# Mutating a minibinder against a tetracycline repressor-like protein

The chemical problem at this site was to cover a largely nonpolar, helical surface while accommodating the charged and polar groups around it. The target was a tetracycline repressor-like C-terminal domain-containing protein from Actinomycetota, and the binder was a helical miniprotein of 87 residues. All structures and binding effects described here were predicted by computation, not measured at the bench.

Target sequence: MLDSEQRRTFAALADVLIPASGPMPSATAAGVPEALIDQVLGYRPDLAETFAGAVASCAGQGPEAALDELAARRPDQFQALTLLTAGAYFLSPQVKSALPYDSPPRAAHDDTDAYVDMLVDVVERGFPTA

Starting binder: DEEVLEAIFKYLGLKSEGEREMARILYRVYKRRIDVLVAKLGKGLSEEERRELRVEITLAYFKESFKMSGEIEGNPFFKYLLEAVER

Initially, binder helix 2 laid M22, I25, L26 and V29 across a target surface that included I18, T82 and F90. From helix 3, M68 and I72 reached the region around target V40. Salt bridges joined binder E19, R32 and E73 to target R106, D68 and K96, respectively. Each variant was made from, and compared with, the incumbent, the best design up to that point. Mutations always refer to the binder.

1. E73W left predicted affinity about the same. The helix 3 glutamate had touched target L91 and paired with K96; tryptophan kept L91 and reached target V40 in place of the salt bridge. The binder shifted, and its I72 left L91. The new nonpolar contact may simply have offset these losses.

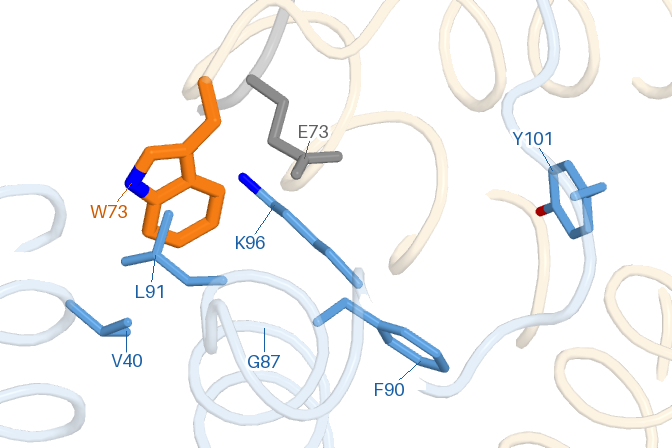
E73W near target V40, L91 and K96, with the old side chain in gray, the new one in orange and target residues in blue. Throughout, dashed lines are the polar contacts of just the one model drawn; the text follows the consensus of the predictions, so the two can differ.

2. The combination of E19Q, V29L and Y30M, all in helix 2, scored below the incumbent. Leucine added target A86 to the valine's contacts, but glutamine lost the salt bridge to target R106, and methionine only grazed target F78 where tyrosine had rested on T82. In the shifted pose, binder E73 also lost its pairing with target K96. No single mutation could be blamed.

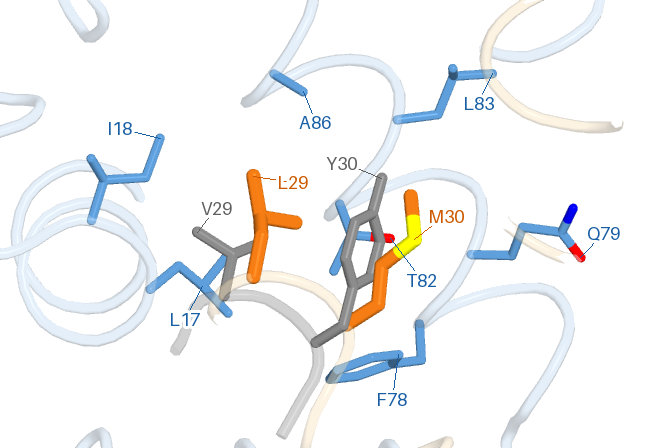
V29L and Y30M beside target I18, F78, T82 and A86.

3. With R32K, R33Y and I72H, computed binding went down. Lysine preserved the salt bridge to target D68. Tyrosine stayed against target P75 and F78 but lost the arginine's hydrogen bond to the A71 backbone, while histidine kept target Y43 and gave up V40 and L91. The binder moved, and its V36 left target A72. The contacts pointed toward positions 33 and 72, though neither was isolated.

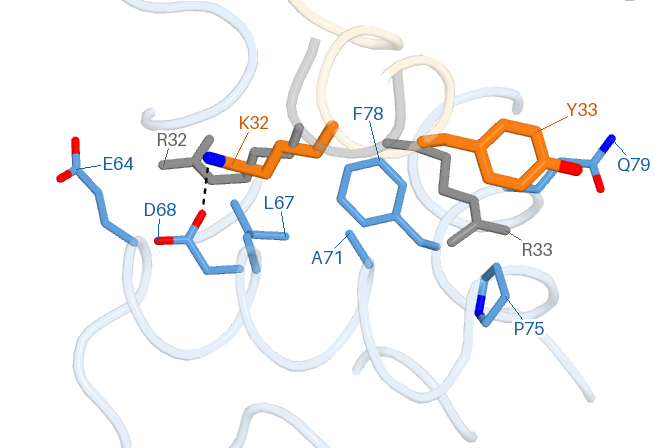
R32K and R33Y with target D68, A71, P75 and F78.

4. V36L made little difference to predicted affinity. Valine in helix 2 had touched target A72, and the longer leucine reached A71 as well, with a shift in pose. A neighboring alanine probably offered too little extra surface to matter.

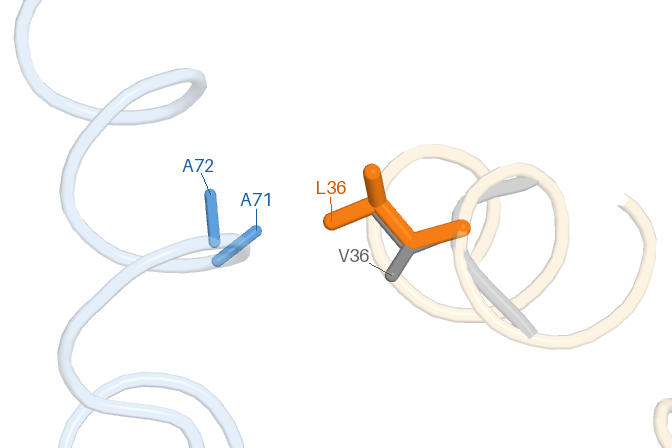
V36L beside target A71 and A72, with the old binder superimposed on the new pose.

5. A variant carrying M22E, Y30F and S65N scored about level with the incumbent. Glutamate retained target F90, added L99 and hydrogen-bonded to Y101. Phenylalanine kept target T82, and asparagine in helix 3 formed a hydrogen bond to target Q79. However, the binder shifted and lost some packing on target M24, V40 and L91. Those losses, and the cost of desolvating polar groups, may have cancelled the gains.

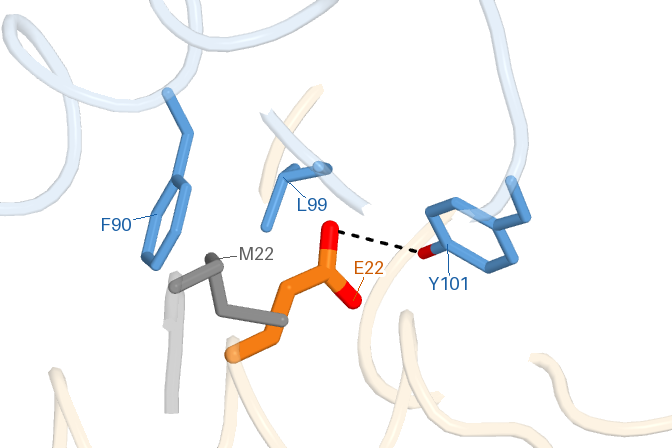
M22E among target F90, L99 and Y101.

6. Computed binding held steady with E19W. This helix 2 position exchanged its salt bridge to target R106 for packing against Y101 and P105 and a hydrogen bond to the S103 backbone, and the pose changed. The two arrangements seemed similarly useful, and the starting design remained the incumbent.

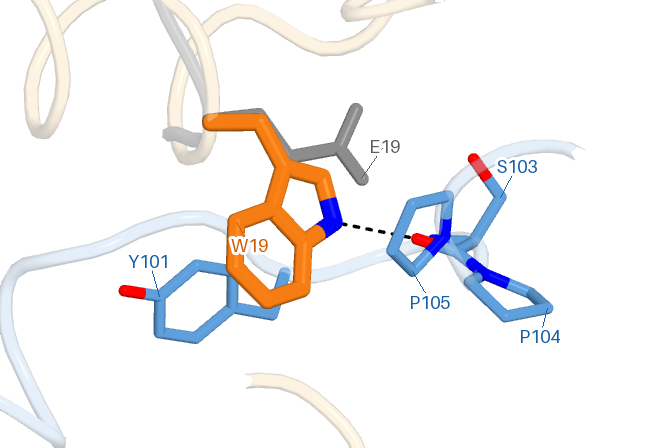
E19W with target Y101, S103 and P105, the old binder overlaid on the new pose.

7. S69M increased predicted affinity. Serine in helix 3 had scarcely reached target G87, whereas methionine lay against both G87 and F90. Glycine leaves room on a helix surface, and a flexible nonpolar chain plausibly filled it. The backbone of binder I72 also gained a hydrogen bond to target Y43, although binder F78 left target F90. The mutation was carried forward.

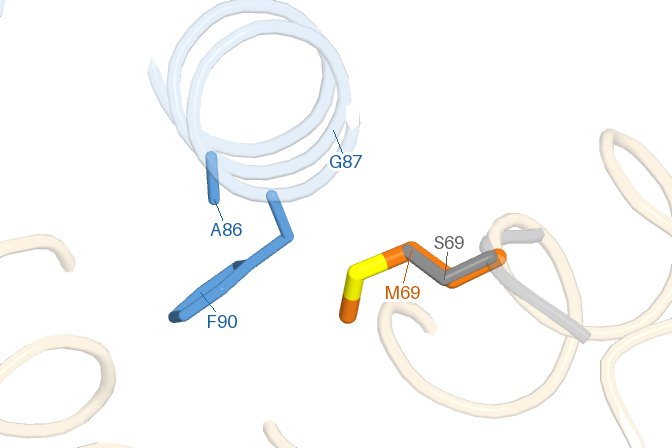
S69M near target A86, G87 and F90, with the old binder aligned to the new pose.

8. G18R produced no clear change in computed binding. Glycine in helix 2 had only brushed target L99 and P100; arginine packed against both and hydrogen-bonded to the A98 backbone. As the pose adjusted, binder F78 regained target F90 and binder E21 lost target L99. Ordering a long arginine may have cost what its contacts returned, and it was not retained.

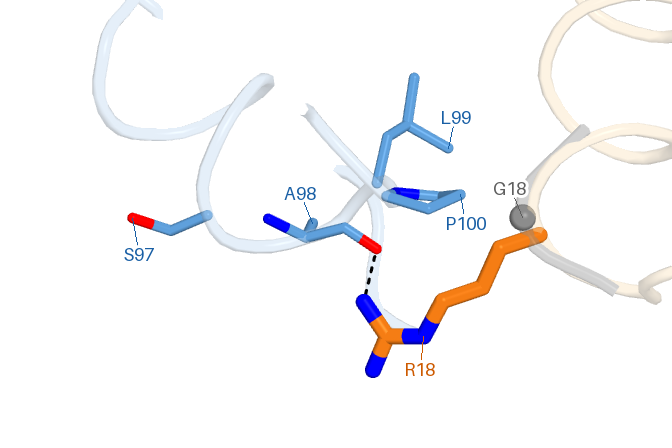
G18R alongside target A98, L99 and P100, the old binder superimposed on the new pose.

9. K15S with E49L scored about the same as the incumbent and was not kept. Neither loop position 15 nor position 49 in helix 3 made a persistent target contact before or after. Binder I72 lost its contact with target V40 and its hydrogen bond to Y43, which suggested that neither was essential.

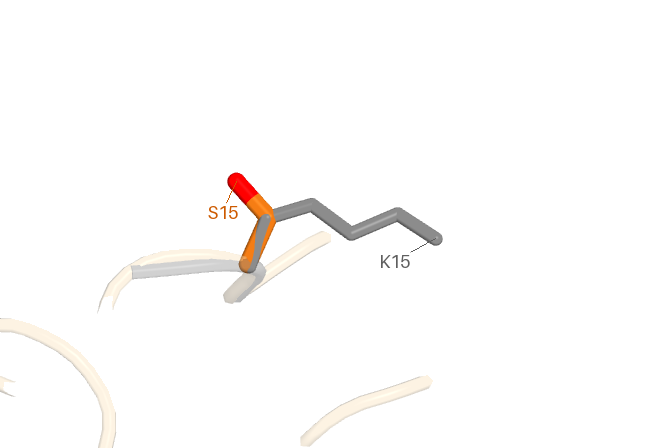
K15S, with the old binder overlaid on the new pose and no target residue near enough to draw.

10. Together, F77I and Y80W were predicted to stabilize the complex, and both entered the incumbent. In helix 4, isoleucine kept target Y101 but lost P104. Tyrosine had made no lasting contact, while tryptophan lay against target R106 and hydrogen-bonded to the backbone of R106 and A107. That attachment was a plausible source of the gain, though it was not tested alone. The hydrogen bond from binder I72 to target Y43 disappeared.

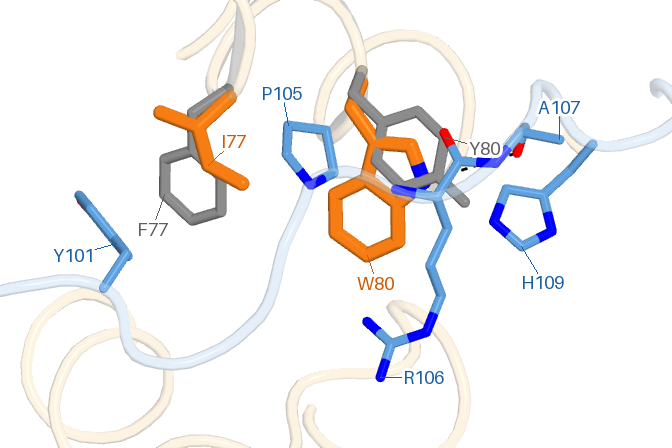
Y80W and F77I near target Y101, R106 and A107, with the old binder aligned to the new pose.

11. Y11R scored above the incumbent and replaced it. Neither tyrosine nor arginine at this helix 1 position held a consistent contact with the target, so the contacts did not explain the improvement.

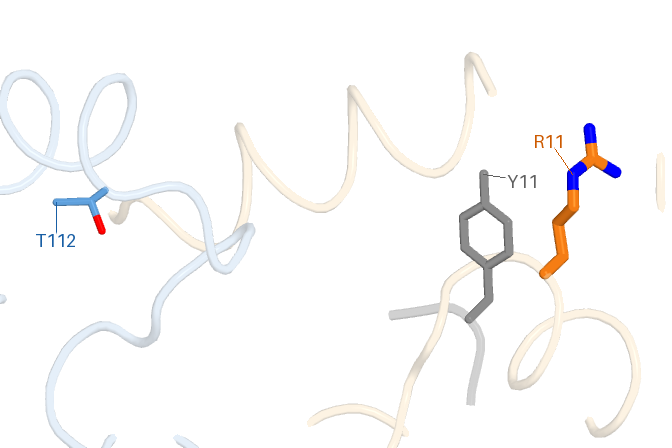
Y11R with target T112.

12. Computed binding went up with E73F, N75M and W80R, and all were carried forward. Phenylalanine gave up the salt bridge to target K96 and settled among V40, Y43, G87 and L91. Loop position 75, previously out of contact, now reached target F90, as did binder F78. Arginine lost the tryptophan's contact with target R106, and binder M68 and I72 released target V40 and L91, respectively. Better nonpolar coverage probably outweighed these losses, but the credit belonged to the set.

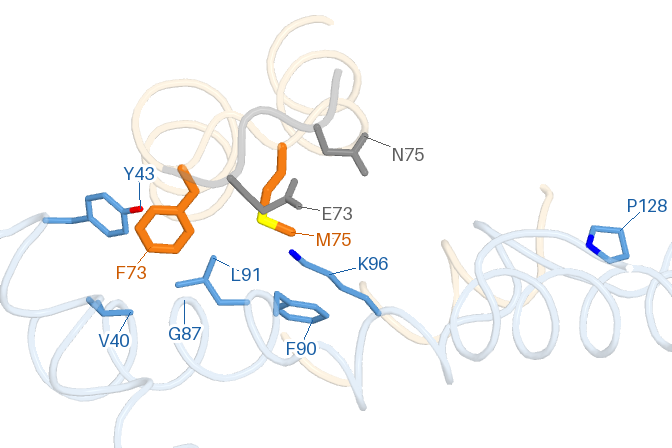
E73F and N75M among target V40, Y43, G87, F90 and L91.

13. M69W was predicted to destabilize the complex. Tryptophan kept target G87 and F90 and added A86, but the binder moved, and its L26 and F78 both came away from target F90. The rigid indole was probably too bulky for a space that methionine could fill without disturbing its neighbors.

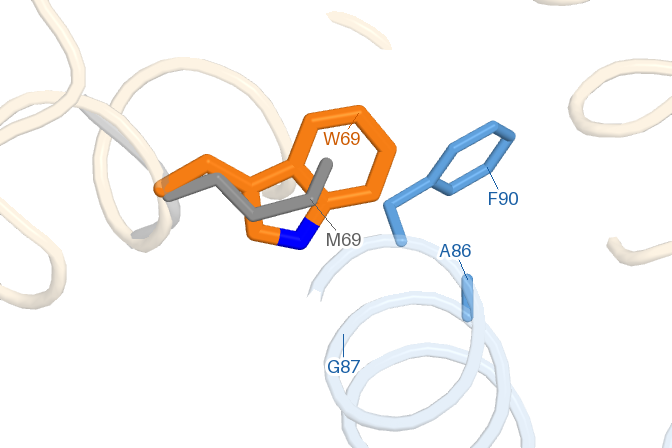
M69W against target A86, G87 and F90, the old binder superimposed on the new pose.

14. Predicted affinity was essentially unchanged by E21D, L26F and F73I, so the incumbent stood. Aspartate kept target M24 but lost L99, phenylalanine added target A86 to F90, and isoleucine retained only target Y43. In the shifted pose, binder M68 traded target L84 for V40, while binder M69 and I72 reached target L91 and R44, respectively. This repacking may have compensated for the smaller residue at 73.

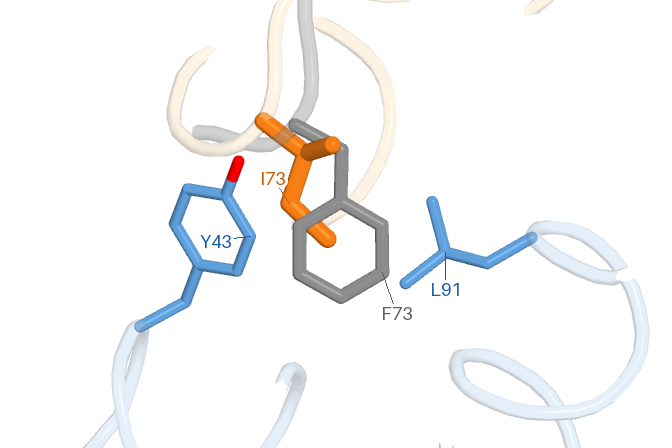
F73I beside target Y43 and L91, with the old binder overlaid on the new pose.

15. Pairing V29S with F73V decreased predicted affinity. Serine only skimmed target I18 and T82, where valine had packed, and position 73 kept only target L91. The binder shifted toward new contacts with target P100, while its M69 lost target G87 and its F78 lost target F90. Thinner nonpolar packing on both helices was the likely cause, with each mutation's share unresolved.

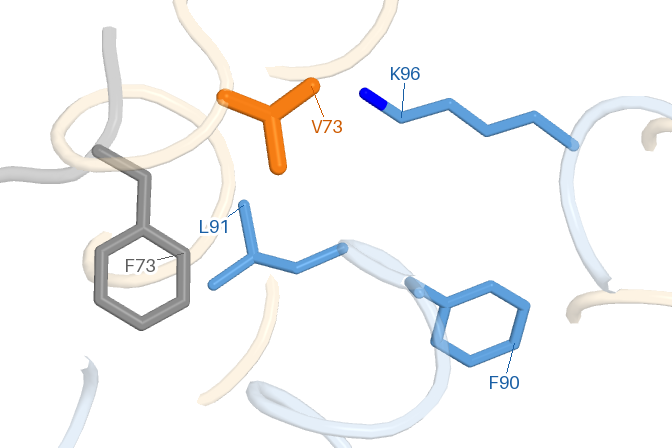
F73V near target F90, L91 and K96, the old binder aligned to the new pose.

16. I72L scored on a par with the incumbent and was not adopted. The side chain moved from target Y43 to R44, and binder M68 lost target R44 and L84. Elsewhere, binder S16 gained a hydrogen bond to the backbone of target Y101. The isomer apparently redistributed contacts without net benefit.

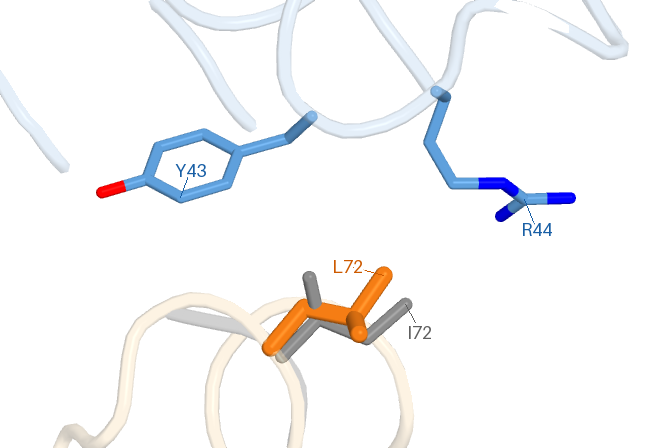
I72L with target Y43 and R44.

17. With E21D, I25E and M68G, computed binding went down sharply. Binder I25 had nestled among target I18, M24, Y89 and F90, and binder M68 had covered target R44, L83 and L84. All three new residues made only glancing contacts, and in the altered pose binder L26 and Y61 left target F90 and Q79. Since E21D had been tolerated in variant 14, the likelier causes were a charge at a nonpolar site and the replacement of methionine by glycine, which also favors helices poorly.

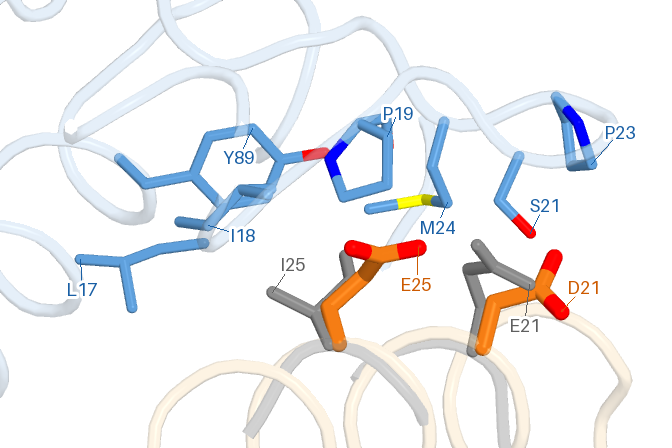
I25E and E21D near target I18, P19, M24 and Y89, with the old binder superimposed on the new pose.

The best design overall was variant 12, which scored far above the start and had a confidently predicted interface. It carried Y11R, S69M, E73F, N75M, F77I and Y80R.

Final binder: DEEVLEAIFKRLGLKSEGEREMARILYRVYKRRIDVLVAKLGKGLSEEERRELRVEITLAYFKESFKMMGEIFGMPIFKRLLEAVER

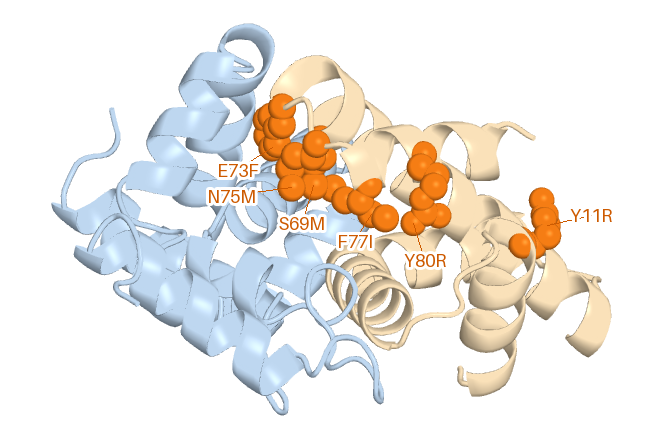
The final complex, with the target in pale blue, the binder in pale orange and side chains that differ from the start as orange spheres.

The predictions favored broad nonpolar coverage of target F90 and its surroundings. On binder helix 2, that meant hydrophobic residues at 25, 26 and 29, flanked by a positive residue at 32 for target D68 and an arginine at 33 for the target A71 backbone. On helix 3, the clearest preference was methionine at 69, which scored above both serine and tryptophan over target G87. Nonpolar side chains at binder 68, 72 and 73 covered the patch around target Y43, L83 and L91, although phenylalanine at 73 was not the only workable choice. Binder M75 and F78 completed the packing around target F90, and arginine at binder 11 was favored for no evident structural reason.

The predictions argued against excess bulk at binder 69 and, on evidence from combined mutations, against polar residues at 25 or 29 and glycine at 68. Extra contacts at the rim often brought no predicted gain. What they favored was a side chain that filled open space while leaving the surrounding nonpolar packing largely intact.